A binder for this site on the tail assembly chaperone faced a mixed chemical problem. Acidic side chains and lysines lay beside aromatic rings, so charges needed partners while nearby nonpolar surfaces needed cover.

Target sequence: MAKKFSIKRDPTFKATVNLPSPGQEPVPVEFTFKWMDRKELTKFNDDRYQFFVTKVPDYAKEEGVTGIDVAQFVIDYEVPQLRAIIAGWDIEEEFNDENLQALVEAGSELPAAIVNGYLASYDKAREGN

Starting antibody Fv: VH: EVQLQQSGAELVKPGASVKLSCTASGFTSTSYFMHWVKQRPEKGLEWIGRIKMDNGVTKYDPKFQDKATITADTSSNTAYLQLSSLTSEDTAVYYCAGSPSLFFQYWGQGTTLTVSS VL: DIQMTQSPASLSASVGETVTITCRASGNIGFFLAWYQQKQGKSPQLLVYNAATLKDGVPSRFSGSGSGTQYSLKINSLQPEDFGSYYCQHNDELPWTFGGGTKLEIK

Co-folded model of the target and the binder:
């Protein structure tokens, strides 16, 4: 029996993201992501654009702000960014706020890879087979 | 374990100045901010300003710019709040709060300032 | 300057109830919002940062939500130690401002 397409989407979907590690092959990890409609995804992307293109450079130019301060500023943003899109993961550590913080702190390449994998999932759906 | 210890209660007359202190222990680096927060009954919490402990750079709420001066002694991990030209509106509890982030992770116990004629 | 409008100003509830406190920002502050708890005679304590992240050691019955201009703190199954005052604060553009506070009292 063939399934009909429904306009109503599941609140989550799964995708595999290759998580980078310096000096090692990337590790494929299955994420459970939160589905966003068109307006939600646009707002997510606009917030990301404003943060990285405007707020980070403006903060970095403030008198007395150091590279460590900027790193902390980015970490403080990337945690809620990831929480907005992740509902679960297939990583050794349990999915919770403590381990999400630790993931973001472990390397700047990890949040970037996860967000890129999340966004790429929408592009693949548009492209079809 | 991070701890912030504030100086004791002050009773002062209008027109005077006072200097409150906050000493931090347990931070692993000097790359953190120390903030000052005012609390009056019925007025809630008001952010006064901050100082970056490693370089002494300050930022203030414009409301407090002519009232408050924030300084630090990095060698003793101590921040100071000086309040000038005291009036009854300055009667409040003053808190310090320290964090490497832009939210107030650690708080001192508060210092009560009473301005009374 | 961004103003934080917090509601309700006071709230009576019983142990075991669920309550929600809200904050509205006068401009978009993204995820740059924290929640603080202050028990009578004590200093404030951080509960939630980045709008929804619980500080280590905070019970899971607390949850924060929201982004942009609308934020909520929800407390499920109130415990006796949860009574006190609650404040939101934005940490976006300076100056940083607090909400007017919510006093949570035992019914």
């Amino acid at each position: 029996m063939a399934k009909k397409f429904s306009i109503k989407r599941d609140p989550t979907f799964k995708a595999t993201v290759n998580l980078p590690s310096p000096g090692q092959e990337p590790v494929p990890v299955e994420f459970t992501f939160k589905w966003m409609d068109r307006k939600e995804l646009t707002k997510f992307n606009d917030d990301r654009y404003q943060f990285f293109v405007t707020k980070v450079p403006d903060y970095a130019k403030e008198e007395g702000v150091t590279g460590i301060d900027v790193a902390q500023f980015v970490i403080d943003y990337e945690v809620p960014q990831l929480r907005a899109i992740i509902a679960g993961w297939d990583i050794e550590e349990e999915f919770n706020d403590e381990n999400l913080q630790a993931l973001v702190e472990a390397g700047s390449e990890l949040p970037a890879a996860i967000v890129n994998g999340y966004l790429a999932s929408y592009d693949k759906a548009r492209e079809g087979n | 374990e991070v701890q912030l210890q504030q100086s004791g209660a002050e009773l002062v007359k209008p027109g005077a100045s006072v200097k409150l202190s906050c000493t931090a222990s347990g931070f692993t680096s000097t790359s953190y901010f120390m903030h000052w927060v005012k609390q009056r009954p019925e007025k809630g919490l008001e952010w006064i300003g901050r100082i970056k402990m490693d370089n002494g750079v300050t930022k203030y709420d414009p409301k407090f710019q002519d009232k408050a001066t924030i300084t630090a002694d990095t060698s003793s991990n101590t921040a100071y709040l000086q309040l000038s030209s005291l009036t009854s509106e300055d009667t409040a509890v003053y808190y310090c709060a320290g964090s490497p982030s832009l939210f107030f992770q650690y708080w001192g116990q508060g210092t009560t300032l009473t301005v009374s004629s | 300057d961004i103003q934080m409008t917090q509601s309700p100003a006071s709230l009576s509830a019983s142990v075991g109830e669920t309550v929600t406190i809200t904050c509205r920002a006068s401009g978009n502050i993204g995820f740059f919002l924290a929640w603080y708890q202050q028990k009578q005679g004590k200093s404030p304590q951080l509960l939630v940062y980045n709008a929804a992240t619980l500080k280590d050691g905070v019970p899971s019955r607390f949850s924060g939500s929201g982004s942009g201009t609308q934020y909520s703190l929800k407390i499920n199954s109130l415990q006796p130690e949860d009574f006190g005052s609650y404040y939101c604060q934005h940490n976006d553009e300076l100056p940083w401002t607090f909400g007017g506070g919510t006093k949570l009292e035992i019914k």

Residues are numbered sequentially along each chain, not by an antibody convention. All structures, and every judgment of stronger, weaker or unchanged binding, came from computation rather than measurement.

Initially, heavy-chain Arg50 and Lys52 paired with target Glu62 and Asp69, and light-chain Asp92 with target Lys55. Each mutant was compared with the parent sequence, meaning the best design up to that point.

## Mutant 1

The predicted outcome of heavy-chain p.Ser31Asn with light-chain p.Gly30Ser and p.Glu93Gln was a gain in binding. Where glycine had made no steady contact, light-chain Ser30 hydrogen-bonded to target Lys55 and packed against Tyr77. Nearby light-chain Asn28 gained hydrogen bonds to target Gln50 and Lys55. Heavy-chain position 31 gave up its bond to target Asp69, and light-chain Gln93 made no lasting contact, suggesting that the benefit arose around Ser30. This mutant became the parent sequence.

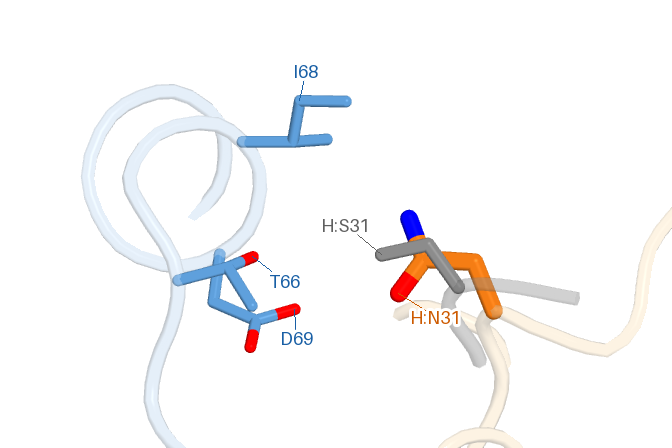
Heavy-chain p.Ser31Asn beside target Thr66, Ile68 and Asp69, with the old side chain gray, the new one orange and target residues blue. In every panel, a dashed line is a polar contact in that particular model; the text follows the consensus of the predictions, so the two can differ.

## Mutant 2

Following heavy-chain p.Phe103Leu with light-chain p.Ser30Gly and p.Phe31Ile, the antibody was predicted to bind far more weakly. The pose shifted, and light-chain Gly30 and Asn28 lost their hold on target Lys55. Light-chain Phe31 had spanned target Tyr77, Pro80 and Gln81, whereas the smaller isoleucine reached only Tyr77. Heavy-chain position 103 lost a faint contact with target Asp76.

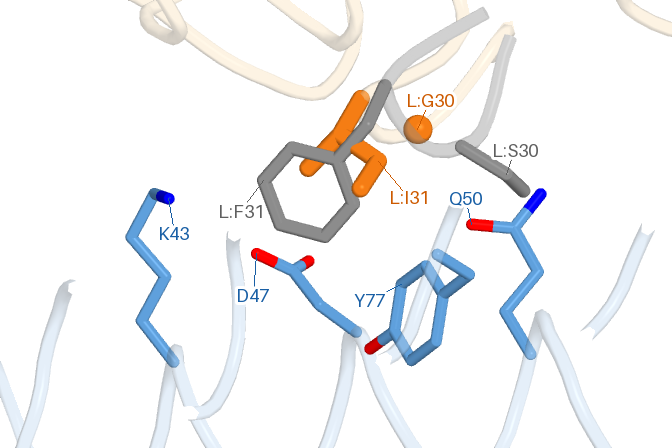
Light-chain p.Phe31Ile and p.Ser30Gly near target Lys43, Asp47, Gln50 and Tyr77, with the old binder laid onto the new pose.

## Mutant 3

The antibody bearing heavy-chain p.Leu102Ile with light-chain p.Ser30Trp and p.Phe32Tyr was modelled to engage less tightly than the parent sequence. Light-chain Trp30 added packing on target Phe51 but sacrificed the hydrogen bond to Lys55, while light-chain Tyr32 bonded to the backbone of target Phe73. Heavy-chain Ile102 abandoned leucine's contacts with target Tyr59 and Phe73, perhaps because branching near the backbone suited those rings poorly.

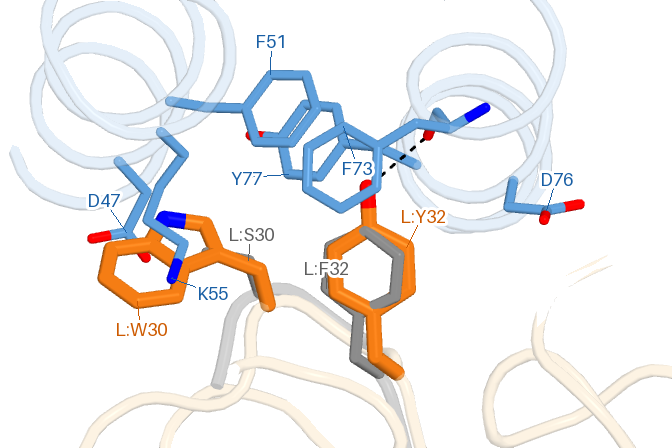
Light-chain p.Phe32Tyr and p.Ser30Trp beside target Asp47, Phe51, Lys55, Phe73, Asp76 and Tyr77.

## Mutant 4

Carrying heavy-chain p.Arg50Leu and p.Phe103Arg with light-chain p.Ser30Ala, the antibody was greatly impaired in predicted binding. No reliable complex emerged, so new contacts could not be read. Chemically, leucine could not replace heavy-chain Arg50's salt bridge to target Glu62, and alanine lacked the hydroxyl of light-chain Ser30.

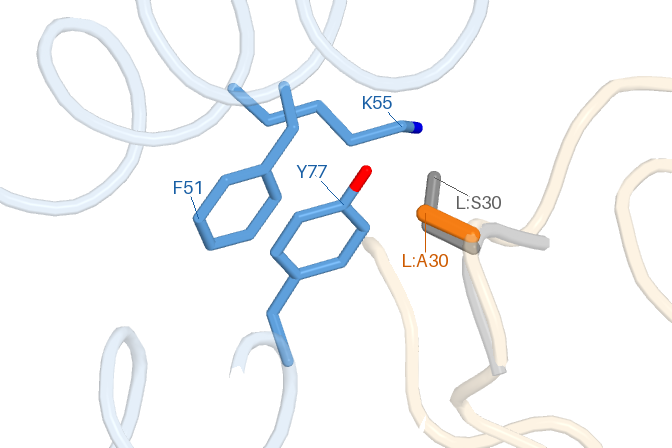
Light-chain p.Ser30Ala with target Phe51, Lys55 and Tyr77.

## Mutant 5

Incorporating heavy-chain p.Arg50Tyr and p.Lys59Asn with light-chain p.Asn50Trp sharply reduced predicted affinity, and the binding position was again uncertain. Both heavy-chain mutations removed positive charge near target Glu62. Light-chain Asn50 had bonded to target Asp76 and packed against Pro80, where a bulky indole may have been hard to accommodate.

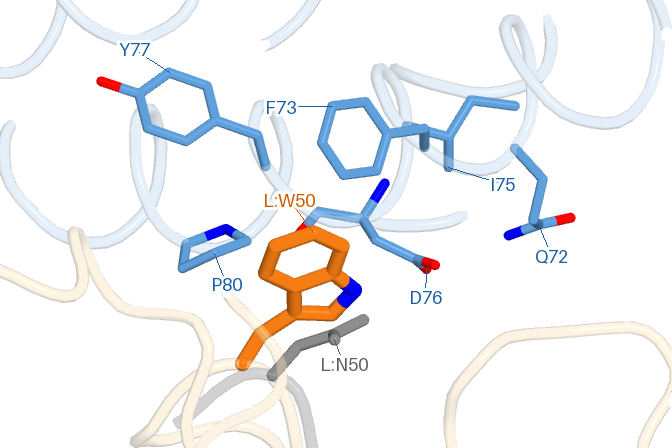
Light-chain p.Asn50Trp near target Gln72, Phe73, Asp76, Tyr77 and Pro80, with the mutant laid onto the earlier pose.

## Mutant 6

Computed engagement by the mutant with heavy-chain p.Asn31Leu and light-chain p.Asp92Asn waned steeply, leaving no trustworthy pose. Heavy-chain Asn31 had only grazed target Ile68 and Asp69. At light-chain position 92, asparagine kept aspartate's shape but lacked the charge that paired with target Lys55, a plausible contributor to the loss.

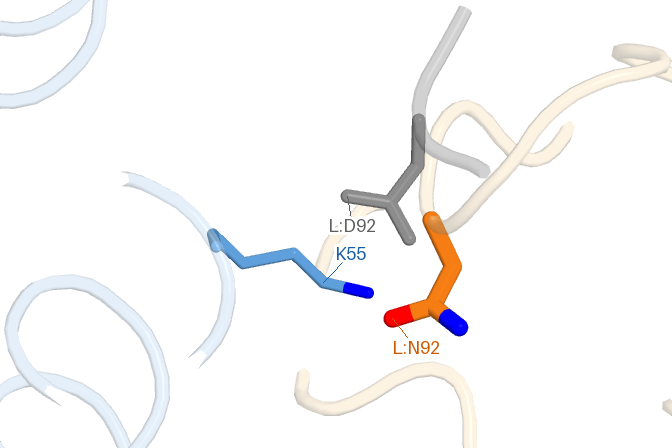
Light-chain p.Asp92Asn and target Lys55.

## Mutant 7

The predicted outcome of light-chain p.Ser30Val and p.Asn50Lys was no real change in binding. Val30 exchanged the hydrogen bond to target Lys55 for packing that extended to Asp47. Lys50 lost the bond to target Asp76 but reached Val79 and bonded to Gln101. Gains and losses apparently balanced, showing that serine was not indispensable at position 30. The parent sequence was retained.

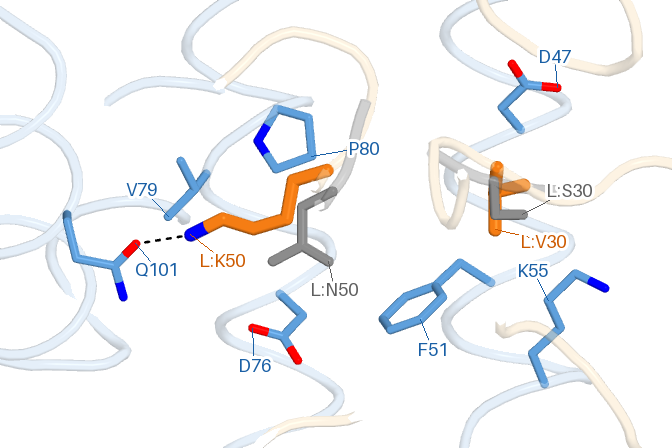
Light-chain p.Asn50Lys and p.Ser30Val among target Asp47, Phe51, Lys55, Asp76, Val79, Pro80 and Gln101.

## Mutant 8

Following heavy-chain p.Asn55Tyr and p.Ser101Thr with light-chain p.Asn28Ser, predicted binding was weaker. Heavy-chain Tyr55 traded a hydrogen bond to the target Gly64 backbone for packing on Gly64 and Thr66. Heavy-chain Thr101 rested on target Gln72 without serine's bond to Asp76. The shorter light-chain Ser28 still reached target Asp47 but missed Gln50. The new packing seemingly did not repay the lost polar contacts.

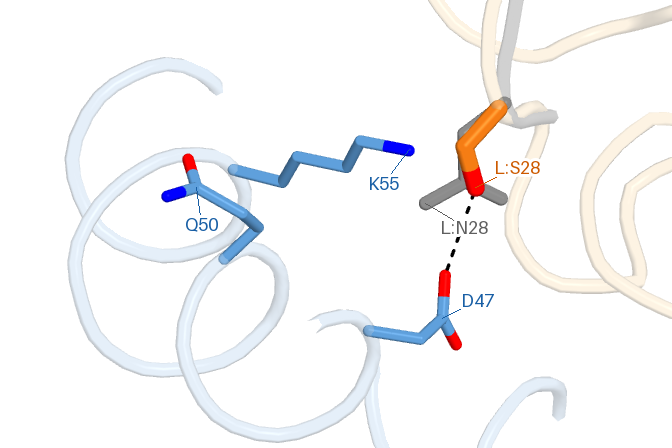
Light-chain p.Asn28Ser beside target Asp47, Gln50 and Lys55.

## Mutant 9

The antibody bearing heavy-chain p.Asn31Tyr and p.Ser101His with light-chain p.Asp92Asn was expected to engage less tightly than the parent sequence. Heavy-chain Tyr31 settled against target Ile68, and heavy-chain His101 bonded to Gln72 as well as Asp76. However, light-chain Asn92 reduced the salt bridge with target Lys55 to a hydrogen bond, and light-chain Asn28 and Ser30 also lost contacts with that lysine. This loosening may have outweighed the heavy-chain additions.

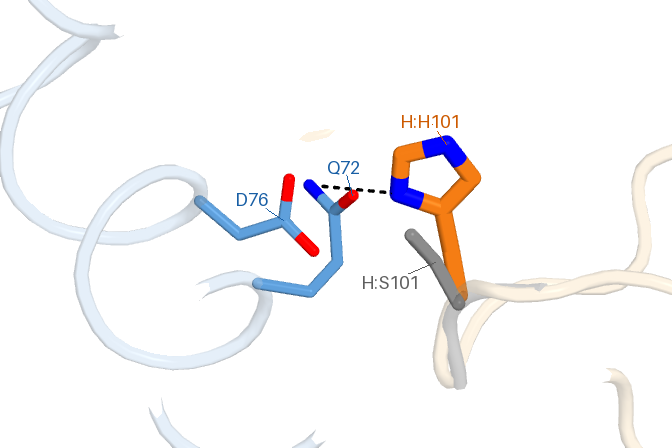
Heavy-chain p.Ser101His beside target Gln72 and Asp76.

## Mutant 10

Carrying heavy-chain p.Phe33Trp and p.Ser101His, the antibody was improved in predicted binding and became the parent sequence. His101 packed on target Gln72 in place of serine's hydrogen bond to Asp76. Trp33 brushed target Asp69 as well as Tyr59, which phenylalanine had also skimmed. Larger rings may have filled the interface better, although neither mutation was tested alone.

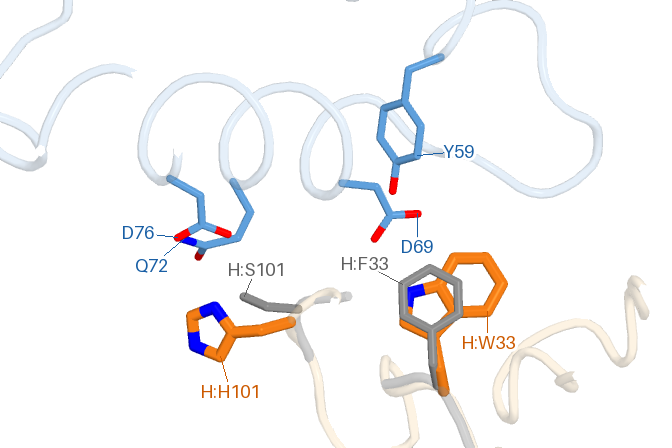
Heavy-chain p.Ser101His and p.Phe33Trp with target Tyr59, Asp69, Gln72 and Asp76.

## Mutant 11

Incorporating light-chain p.Asn28Thr and p.Asp92Glu greatly reduced predicted affinity. Thr28 lost asparagine's hydrogen bonds to target Asp47, Gln50 and Lys55, and merely grazed Lys43. The longer Glu92 preserved the salt bridge to target Lys55 but no longer packed against it. Charge pairing alone therefore seemed insufficient to secure this region.

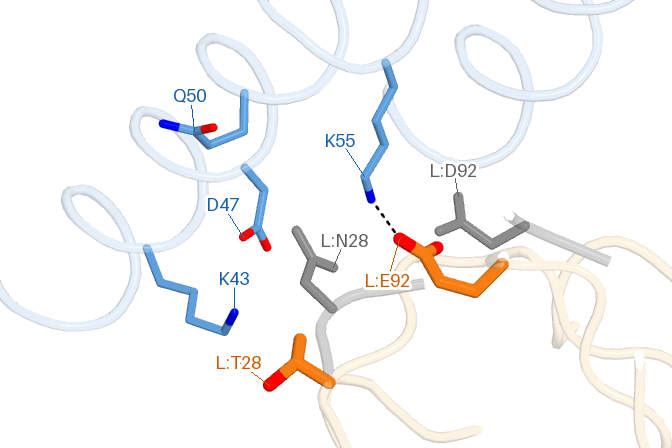
Light-chain p.Asn28Thr and p.Asp92Glu near target Lys43, Asp47, Gln50 and Lys55.

## Mutant 12

Computed engagement by the mutant with heavy-chain p.Met53Ile and light-chain p.Thr53Leu and p.Trp96Phe intensified greatly. Light-chain Leu53 exchanged a hydrogen bond to target Arg83 for packing on Val79 and Asp97, plausibly shielding the nonpolar valine from water. The other mutated positions made no steady target contact before or after, but could have acted indirectly. Heavy-chain Lys59 also gained a salt bridge to target Glu63. This mutant became the parent sequence.

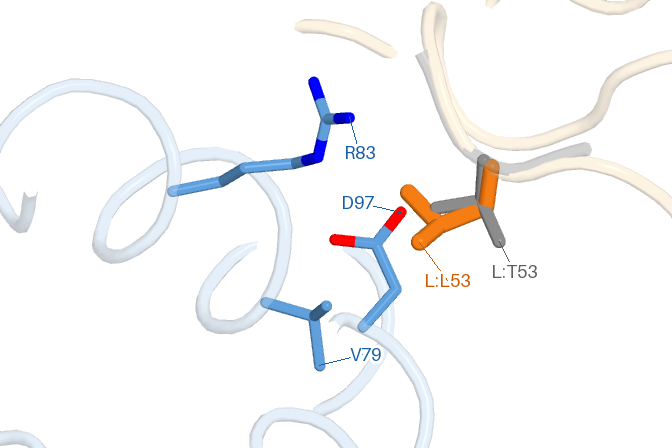
Light-chain p.Thr53Leu beside target Val79, Arg83 and Asp97.

## Mutant 13

The predicted outcome of heavy-chain p.Asn55Tyr with light-chain p.Leu53Phe and p.Asp92Gln was a loss of binding. Light-chain Phe53 extended its packing to target Pro80 and Arg83, but light-chain Asn50 lost contact with that proline. Neutral light-chain Gln92 could not form the salt bridge to target Lys55, and heavy-chain Tyr55 again forfeited the bond to the target Gly64 backbone. Those polar losses may have masked any benefit from the ring.

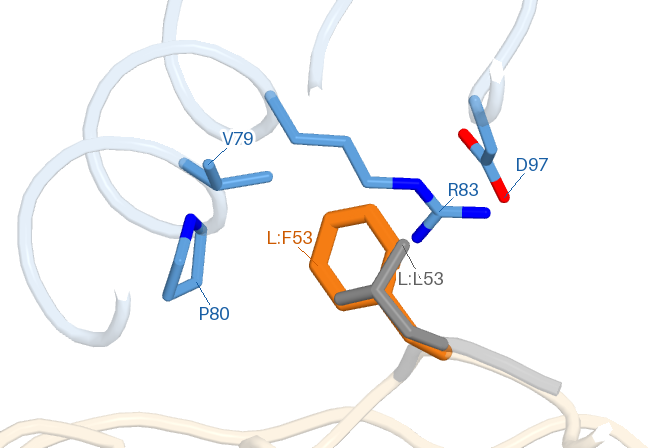
Light-chain p.Leu53Phe with target Val79, Pro80, Arg83 and Asp97.

## Mutant 14

Following heavy-chain p.Asn31His with light-chain p.Ser30Glu and p.Leu94Phe, the antibody was predicted to bind far more weakly. Light-chain Glu30 lay against target Lys55 without forming a salt bridge, and lost serine's hydrogen bond and its packing on Tyr77. Nearby target Asp47 may have disfavored another acid. Heavy-chain His31 packed on target Ile68, while light-chain position 94 remained only lightly in touch with Glu62.

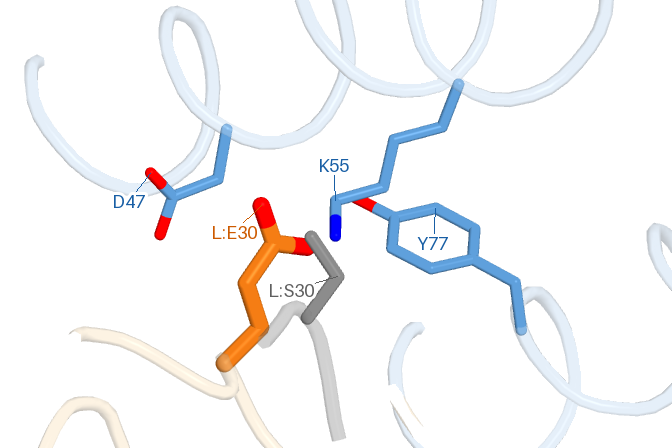
Light-chain p.Ser30Glu near target Asp47, Lys55 and Tyr77.

## Mutant 15

The antibody bearing heavy-chain p.Asn31His, p.Ser99Arg and p.His101Ser was modelled to engage far less tightly than the parent sequence. Ser101 surrendered histidine's packing on target Gln72, and neither His31 nor Arg99 found a steady partner. Heavy-chain Asn55 and Lys59 also lost their bonds to target Gly64 and Glu63. These modest changes did not fully explain so large a decline.

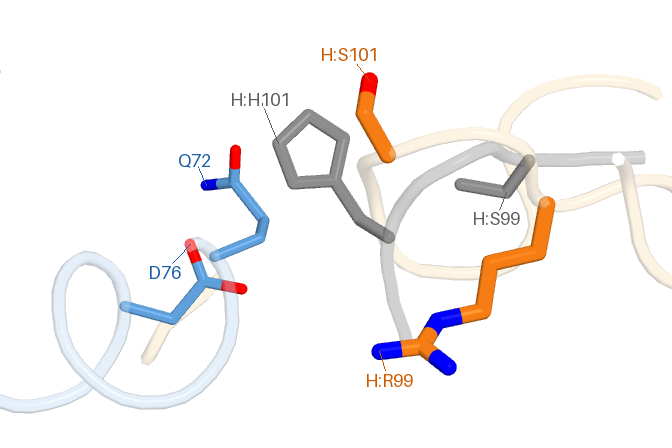
Heavy-chain p.His101Ser and p.Ser99Arg with target Gln72 and Asp76.

## Mutant 16

Carrying heavy-chain p.Phe103Ile with light-chain p.Asn28Ser and p.Ser30Gly, the antibody was severely impaired in predicted binding. Shortening both light-chain residues removed their hydrogen bonds to target Asp47 and Lys55 and the packing on Tyr77. Heavy-chain Phe103 had scarcely contacted the target but may have supported its own loop; every replacement fared badly, though always alongside a mutation at light-chain position 30.

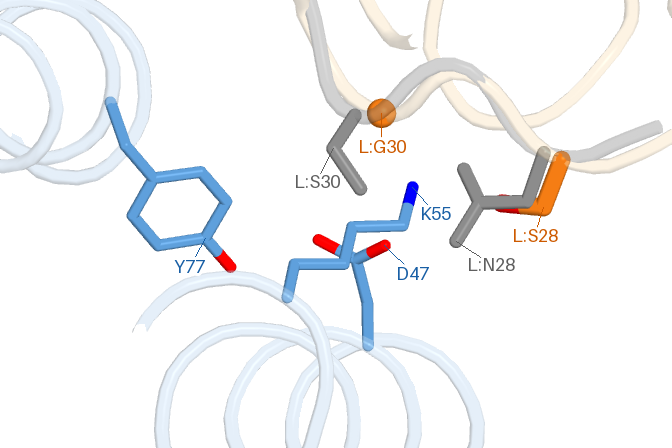
Light-chain p.Ser30Gly and p.Asn28Ser near target Asp47, Lys55 and Tyr77.

## What the target favored

Mutant 12, which inherited the mutations of mutants 1 and 10, was the best design, with a confidently modelled interface and far stronger predicted binding than the starting antibody.

Final sequence: VH: EVQLQQSGAELVKPGASVKLSCTASGFTSTNYWMHWVKQRPEKGLEWIGRIKIDNGVTKYDPKFQDKATITADTSSNTAYLQLSSLTSEDTAVYYCAGSPHLFFQYWGQGTTLTVSS VL: DIQMTQSPASLSASVGETVTITCRASGNISFFLAWYQQKQGKSPQLLVYNAALLKDGVPSRFSGSGSGTQYSLKINSLQPEDFGSYYCQHNDQLPFTFGGGTKLEIK

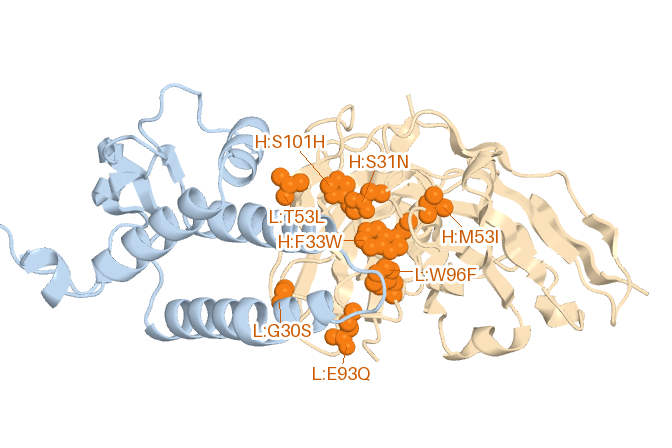
The final complex, with the target pale blue, the antibody pale orange and side chains differing from the start as orange spheres.

Because mutations came in groups, preferences at single positions remained inferences. The predictions favored a compact polar cluster around target Lys55: aspartate at light-chain 92, asparagine at 28 and serine at 30, where valine was also tolerated. Opposite target Glu62, Asp69 and Glu63, they favored positive charge from heavy-chain Arg50, Lys52 and Lys59, with Asn55 bonding to the target Gly64 backbone.

Elsewhere they favored fitted packing: light-chain Phe31 and Phe32 over target Phe51, Phe73, Tyr77 and Pro80, light-chain Leu53 on target Val79, heavy-chain Leu102 against target Tyr59 and Phe73, and heavy-chain Trp33 and His101 by target Asp69 and Gln72. Light-chain position 50 accepted asparagine or lysine beside target Asp76.

The changes to avoid, on these predictions, were neutralizing or lengthening light-chain Asp92, placing glycine or an acid at light-chain 30, replacing heavy-chain Arg50 or Phe103, and giving up the hydrogen bonds of light-chain Asn28 or heavy-chain Asn55.